Side chains at the interface of a nanobody and a DUF5615 protein

The starting design is a 124-residue nanobody that sits against a largely helical surface of a bacterial DUF5615 domain-containing protein. All structures and binding outcomes here are computational estimates, and none has been measured.

Target sequence: MTLAFYMDEHIHKSITIGLRQRGIDVITVQEDNYTGKADPIILERATELQRVIFTQDEDFLVLANRFQAQGIYFTGVIFAHQQDVTVGNCIRDLELIAQVCEPQDCMNCVQYLPL

Starting nanobody: QVQLVETGGGLVQPGGSLRLSCTASGFTISDSQMNWVRQAPGKGLEWLSGIMPFSGRTSYADSVKGRFTISRDNAKNTLYLQMNSLQPDDTAVYFCARSRTFSLRPSIEDMDYWGQGTQVTVSS

Modelled complex:
């Protein structure tokens, strides 16, 4: 099963469009009608949907660390600091992750872009 | 130690109601998906209902939808199942269980901790 992504609500739409043009299974928080929900609810939802979240919000790093320490299962977080990436290298790196990683590789883990 | 203790089972007539309670210790129930599961005599485990930790969203198996209501009281660290319109085929041992995942359709294999169960008998 190839990875599917859940895009945090502040992720630039060009990243989502670029991934979809490459055949990658992506939905956004906005399309799922979860805009404005608290970060724990967003991560819970991503896990329910079996999608790895992509975010630029550092609060998800704190949340993921808390989940790891408490043994709470989540599908995974991919984080990129806004200052460290472009739209282009987000698309390239997320495509690579989708091609080479299985869901169990991302499970309960945080991955950082750029790769 | 994680512990789950169910109470509230008993004998009830068809059409009657019961409320089950499950008190948790060793973890905070609002940090995990909590579930109700039953086992009828001579049958396998049947997942009935779940409640999500952070959103509080609930889910139900078709067999109990509209008749059973899952809820929780986070201050008491207690999970509830309100069972209405009970029928003889609802006769079973009822368990509360914690799952390690978040799913509207969880697998029995995802349950990492179980209570000892409480007997519900629906008999005319």
């Amino acid at each position: 099963m190839t990875l599917a992504f859940y895009m945090d609500e502040h992720i630039h739409k060009s990243i989502t469009i670029g991934l979809r043009q490459r055949g990658i299974d992506v939905i956004t928080v906005q399309e799922d009608n979860y805009t404005g929900k608290a970060d724990p609810i967003i991560l819970e939802r991503a896990t329910e949907l079996q999608r790895v979240i992509f975010t630029q919000d550092e609060d998800f790093l704190v949340l993921a660390n808390r989940f790891q320490a408490q043994g709470i299962y989540f599908t995974g977080v991919i984080f990129a600091h806004q200052q460290d990436v472009t739209v282009g290298n987000c698309i390239r790196d997320l495509e690579l992750i989708a091609q080479v990683c299985e869901p169990q590789d991302c499970m309960n883990c945080v991955q950082y872009l750029p790769l | 130690q994680v512990q789950l203790v169910e109470t509230g089972g008993g004998l009830v007539q068809p059409g009657g109601s019961l409320r089950l309670s499950c008190t948790a210790s060793g973890f905070t129930i609002s940090d995990s998906q909590m579930n109700w599961v039953r086992q009828a005599p001579g049958k396998g485990l049947e997942w009935l209902s779940g409640i999500m930790p952070f959103s509080g969203r609930t889910s139900y198996a078709d067999s109990v939808k509209g008749r059973f209501t899952i809820s929780r009281d986070n201050a008491k660290n207690t999970l509830y199942l309100q069972m209405n319109s009970l029928q003889p085929d609802d006769t079973a041992v009822y368990f509360c269980a914690r799952s390690r995942t978040f799913s509207l359709r969880p697998s029995i294999e995802d349950m990492d901790y179980w209570g000892q169960g409480t007997q519900v008998t629906v008999s005319s």

Residues are numbered sequentially along each chain, not by an antibody scheme. In the binder's CDR2 loop, M52, P53, F54 and S55 gather around target E44, while R57 pairs with target E48. From CDR3, F102 lies against target E44, T47, F67 and I72, T101 meets target Y73, and L104 rests on target E48. Every mutation is in the binder, and each round is made from and compared with the reference, the best design so far.

Round 1 combines R57Y and F102L. R57 forms a salt bridge with target E48 near the positive R45, and F102 covers target E44, T47, F67 and I72. Predicted binding is greatly reduced. The variant cannot be placed reliably on the target. Losing a charge pair and an aromatic ring could both matter, but this round cannot separate them.

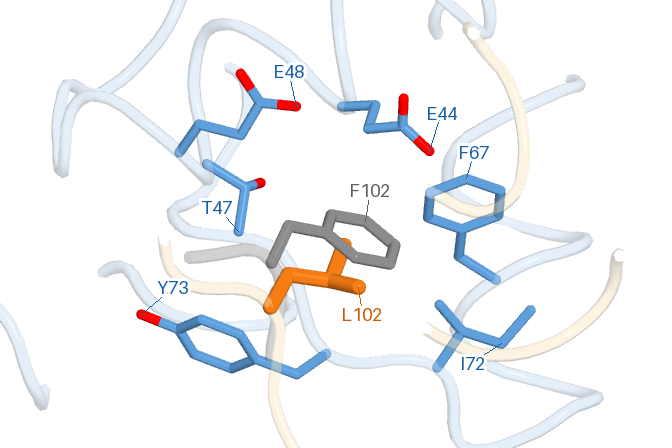
F102L near target E44, T47, F67 and I72, with the old side chain gray, the new one orange and target residues blue. The close-ups each come from a single predicted structure, whose polar contacts are dashed; the discussion ignores those that don't recur across predictions.

Round 2 makes S55M. The serine hydrogen-bonds to target E44 through both backbone and side chain. By the model, the variant is much less likely to bind, and its position is uncertain. Methionine has no hydroxyl to offer the carboxylate and may be too long for the space.

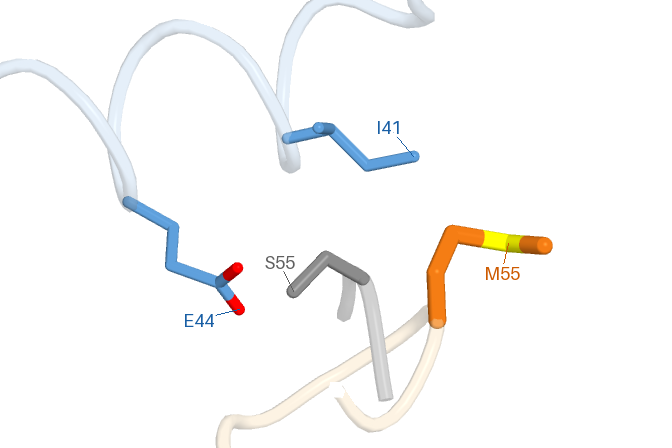
S55M laid onto the earlier pose, beside target I41 and E44.

Round 3 tries P53N, replacing a proline that leans on target E44. Predicted binding falls sharply, and no dependable arrangement emerges. Proline restricts the backbone, so it may hold CDR2 in the shape that presents its neighbors to the target.

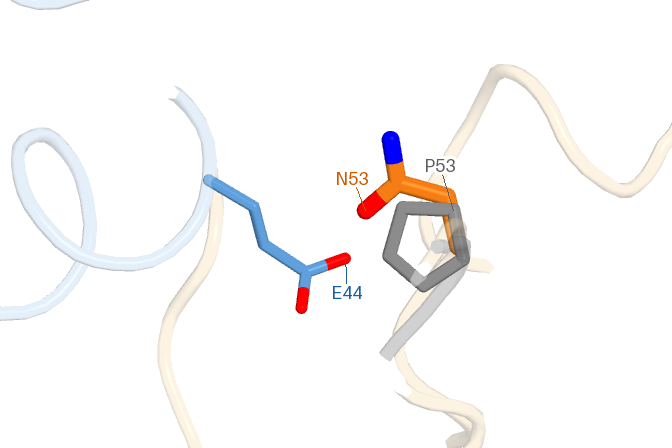
P53N beside target E44.

Round 4 takes F102L alone, changing the ring that lies over target E44, T47, F67 and I72. Predicted binding is reduced. The new contacts are uncertain, but leucine, although hydrophobic, probably covers this patch less fully. The loss is milder than in round 1, suggesting that R57Y added a cost there.

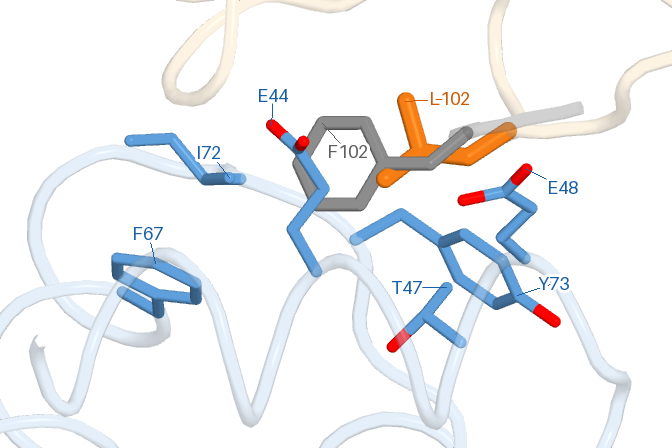
F102L among target E44, T47, F67 and I72.

Round 5 introduces F54I. F54 nestles among target P40, I41, E44 and F67, and its backbone hydrogen-bonds to E44. The model finds binding far less likely and settles on no clear placement. A shorter, branched side chain may be unable to fill a site that suits a flat ring.

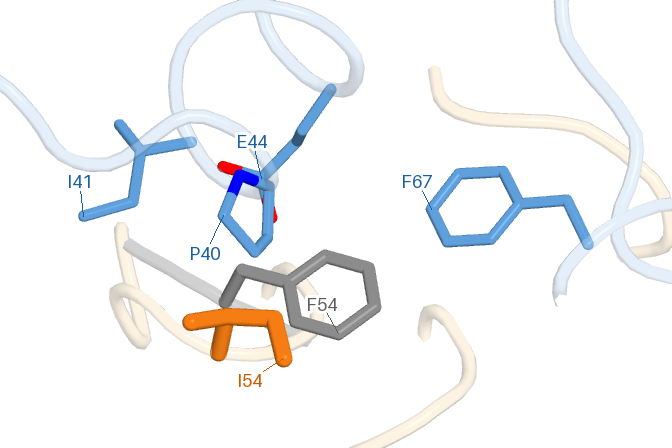
F54I laid onto the earlier pose, with target P40, I41, E44 and F67.

Round 6 moves to CDR1 with D31Y, where the aspartate only grazes target Q70 and I72. Predicted binding is reduced. With no trustworthy structure, the cause stays open, though tyrosine may be too bulky for this edge of the site.

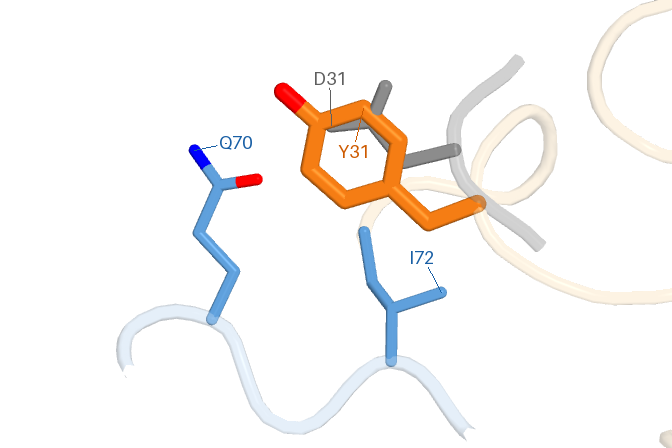
D31Y near target Q70 and I72.

Round 7 tests F54K, at the ring surrounded by target P40, I41, E44 and F67. Predicted binding is greatly reduced, and the complex is poorly defined. The likely difficulty is placing a charge among mostly nonpolar neighbors, which the nearby E44 does not appear to offset.

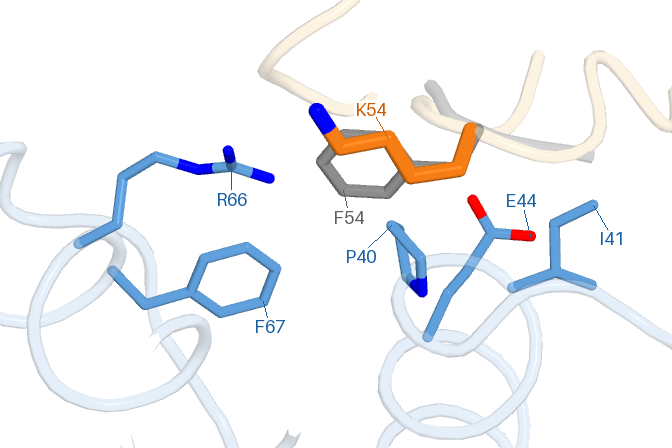
F54K laid onto the earlier pose, with target P40, I41, E44, R66 and F67.

Round 8 makes L104F in CDR3, where leucine rests on target E48. Predicted binding is improved, and this variant becomes the reference. The new ring only brushes E48, so the contacts do not explain the gain.

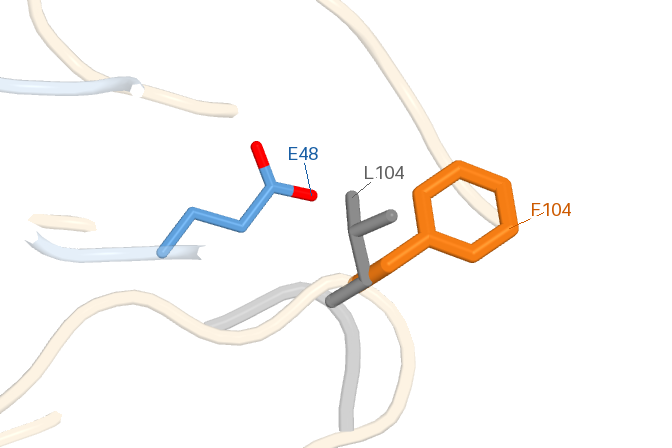
L104F beside target E48.

Round 9 applies F54I with F104 in place, again replacing the ring against target P40, I41, E44 and F67. By the model, binding is much less likely, and the placement is again unreliable. The change in CDR3 apparently cannot make up for losing this ring.

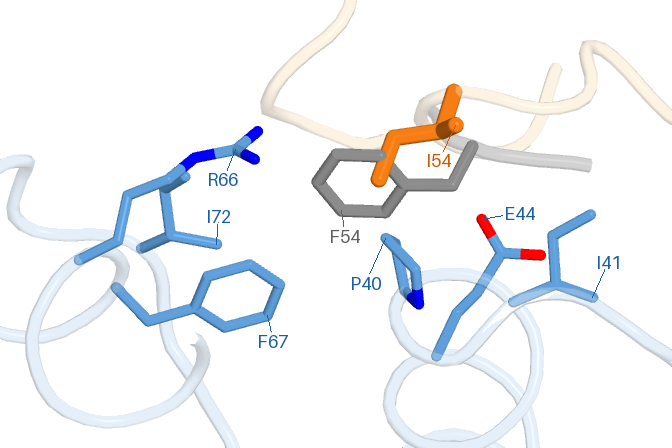
F54I laid onto the earlier pose, with target P40, I41, E44, F67 and I72.

Round 10 tries M52Y, at a methionine lying across target E44 and E48. Predicted binding is reduced. Tyrosine keeps both contacts and adds a hydrogen bond to E48, so an extra bond need not mean a better design. Perhaps flexible methionine fits along the glutamates more easily than a rigid ring.

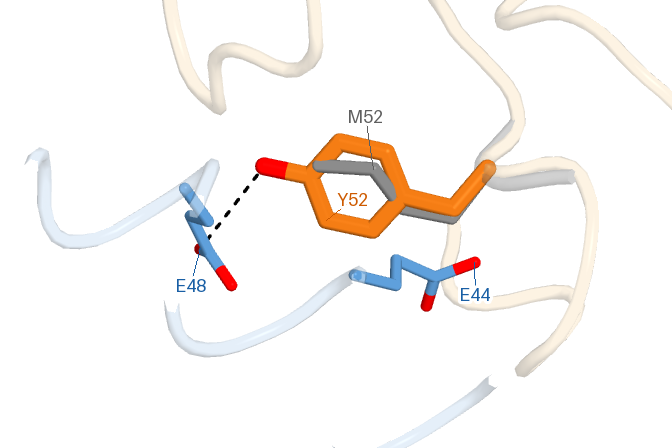
M52Y against target E44 and E48.

Round 11 pairs D31N with R100Y. D31 lightly touches target Q70 and I72, and R100 just reaches target Y73. The model rates this variant more likely to bind, and both mutations are carried forward. N31 now sits against I72, while Y100 still only skims Y73. A neutral amide may suit the nonpolar I72 better than a charge does, but neither mutation can be credited alone.

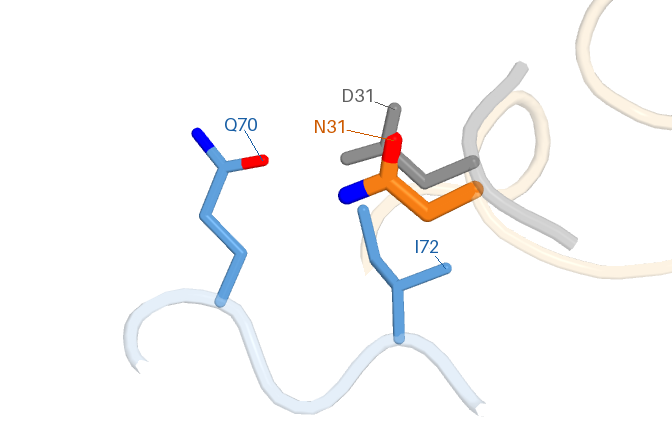
D31N near target Q70 and I72.

Round 12 makes Y100R, returning arginine to the position that skims target Y73 while keeping N31. Predicted binding drops steeply, leaving no reliable view of the interface. The tyrosine therefore seems important to the previous gain, although its faint contact does not show why.

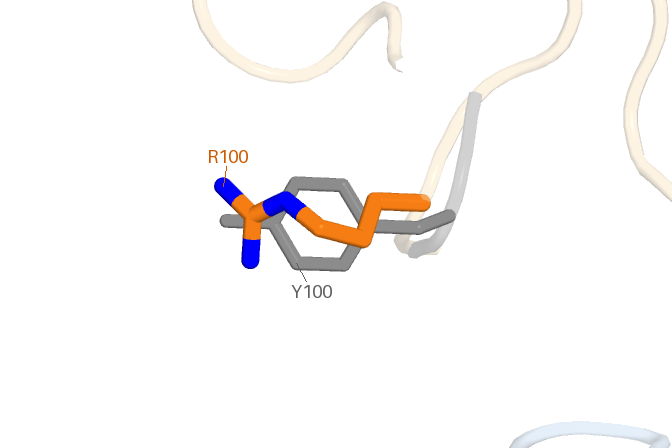
Y100R laid onto the earlier pose, with no target residue close enough to draw.

Round 13 introduces I29F, at a CDR1 position with no consistent target contact. Predicted binding is improved, and F29 joins the reference. It makes no lasting contact either, but other binder residues shift: N31 hydrogen-bonds to target Q70, Y100 settles against target Y73, and F102 trades a contact with target E48 for one with I72. The ring may act indirectly, by supporting the loops.

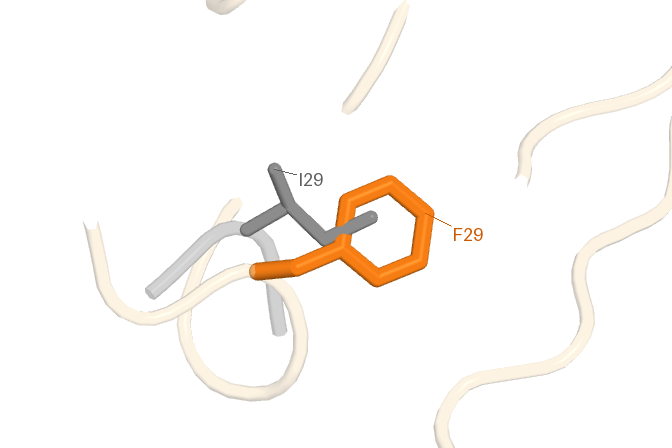
I29F, with no target residue close enough to draw.

Round 14 tests Y100R now that the tyrosine lies against target Y73. Predicted binding is greatly reduced. Arginine makes only glancing contact with Y73, which suggests that this spot favors an aromatic partner over a flexible, charged one.

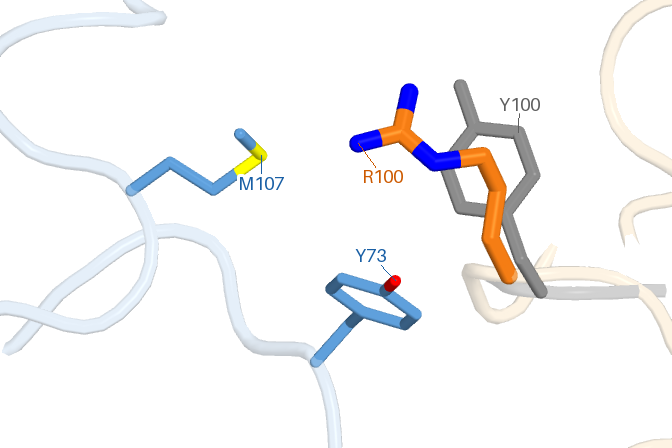
Y100R with target Y73 and M107.

Round 15 makes Y100W, changing the same tyrosine next to target Y73. By the model, binding is more likely, and W100 enters the reference. Tryptophan keeps the contact, and its larger ring system probably offers Y73 more surface.

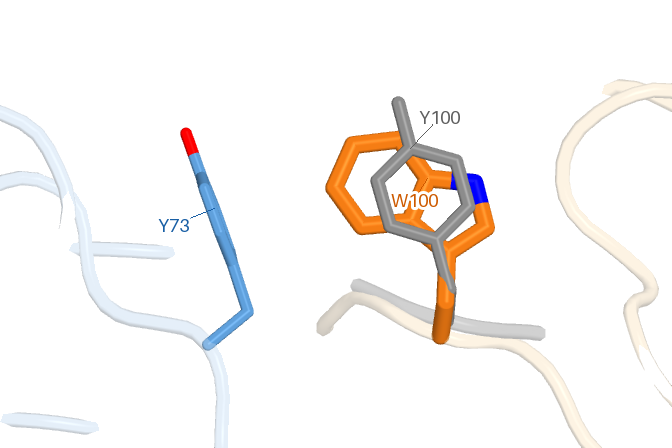
Y100W beside target Y73.

Round 16 applies F102L to this reference, in which the ring touches target E44, T47 and I72. Predicted binding is sharply reduced. Leucine retains E44 and T47 but loses I72, supporting the idea that it is too small to span the patch.

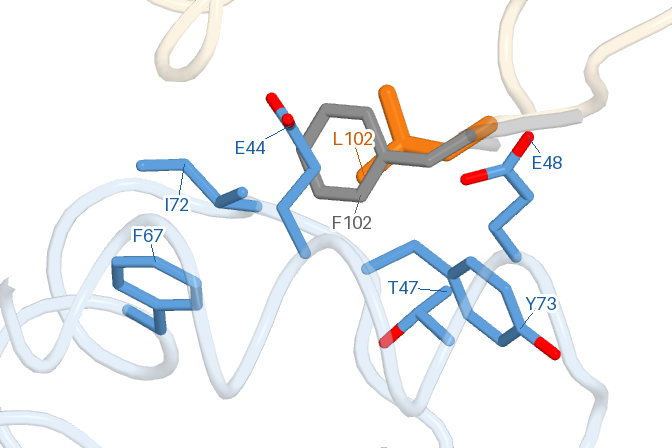
F102L with target E44, T47, I72 and their neighbors.

Round 17 tries F54M, at the ring enclosed by target P40, I41, E44 and F67. The variant is far less likely to bind, by the model. Methionine keeps all these neighbors and the backbone hydrogen bond, so the contacts alone give no explanation. Taken with isoleucine and lysine, it points to a need for the ring's broad, rigid shape.

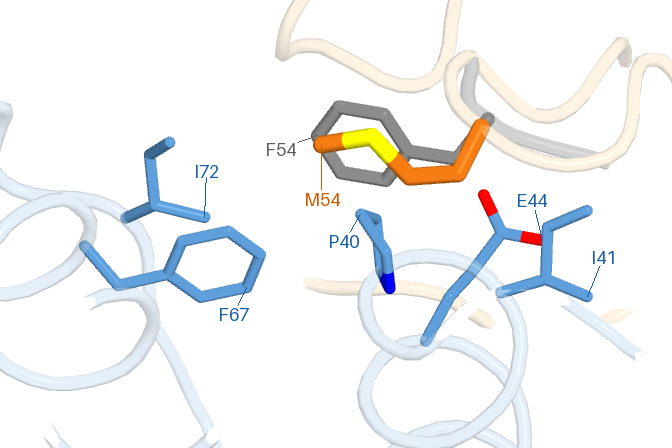
F54M among target P40, I41, E44, F67 and I72.

Round 18 combines N31D and R57I. N31 hydrogen-bonds to target Q70 and touches I72, while R57 pairs with target E48 near R45. Predicted binding is reduced. D31 forms a salt bridge with target R66 instead, and I57 merely grazes target Y34. Elsewhere, binder T28 gains contact with target Q70, F102 with target F67, and W100 a backbone hydrogen bond to target Y73, while M52 loses target E48 and S55 loses target I41. The losses seem to outweigh the gains, though the blame cannot be divided between the mutations.

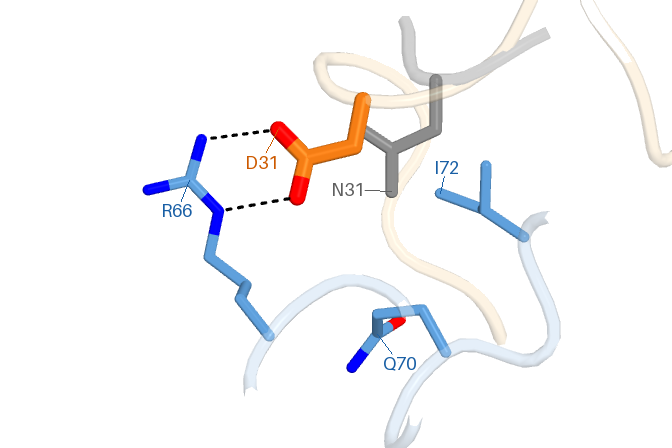
N31D with target R66, Q70 and I72.

Round 19 makes R57E, reversing the charge that sits near target E48 and R45. Predicted binding is reduced. The glutamate hydrogen-bonds to target Y34 but lies close to the negative E48. Turning a salt bridge into a repulsion probably costs more than is gained by easing the repulsion from R45.

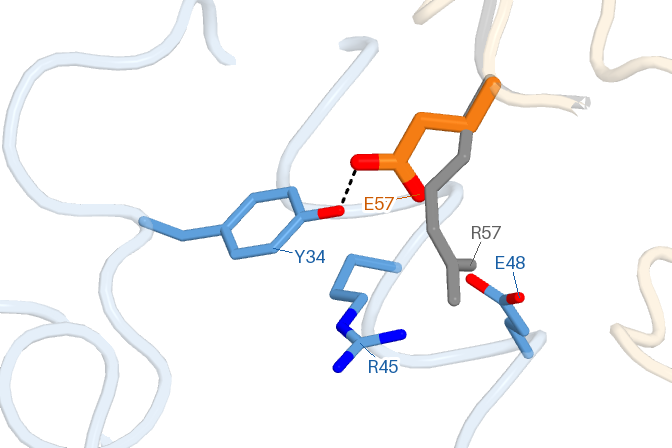
R57E with target Y34, R45 and E48.

The best design overall is the variant from round 15, which carries I29F, D31N, R100W and L104F relative to the start. Its predicted binding is greatly improved over the starting design, and its interface is modelled with confidence.

Final nanobody: QVQLVETGGGLVQPGGSLRLSCTASGFTFSNSQMNWVRQAPGKGLEWLSGIMPFSGRTSYADSVKGRFTISRDNAKNTLYLQMNSLQPDDTAVYFCARSWTFSFRPSIEDMDYWGQGTQVTVSS

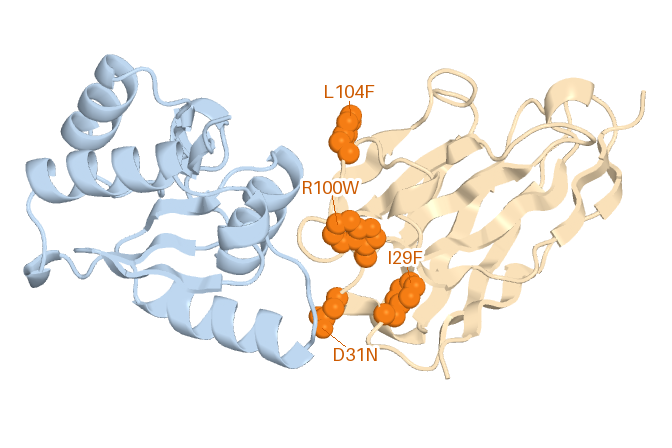
The whole final complex, with the target pale blue, the binder pale orange and side chains that differ from the start as orange spheres.

For this target, the predictions favor aromatic rings arranged around a few polar anchors. In the binder, that means phenylalanine at 54 against target P40, I41 and F67, phenylalanine at 102 spanning target E44, T47 and I72, and a large aromatic at 100, preferably tryptophan, beside target Y73. The acidic residues are best met by a small hydrogen-bonding serine at 55 for target E44 and a positive arginine at 57 for target E48, with M52 and P53 kept alongside. Asparagine at 31 fits near target Q70 and I72, though its own contribution is not isolated, and phenylalanines at 29 and 104 help for less visible reasons.

The predictions disfavor non-aromatic replacements at 54 and 102, even hydrophobic ones, along with arginine at 100, a negative charge at 57, and the bulkier side chains tried at 31, 52 and 55.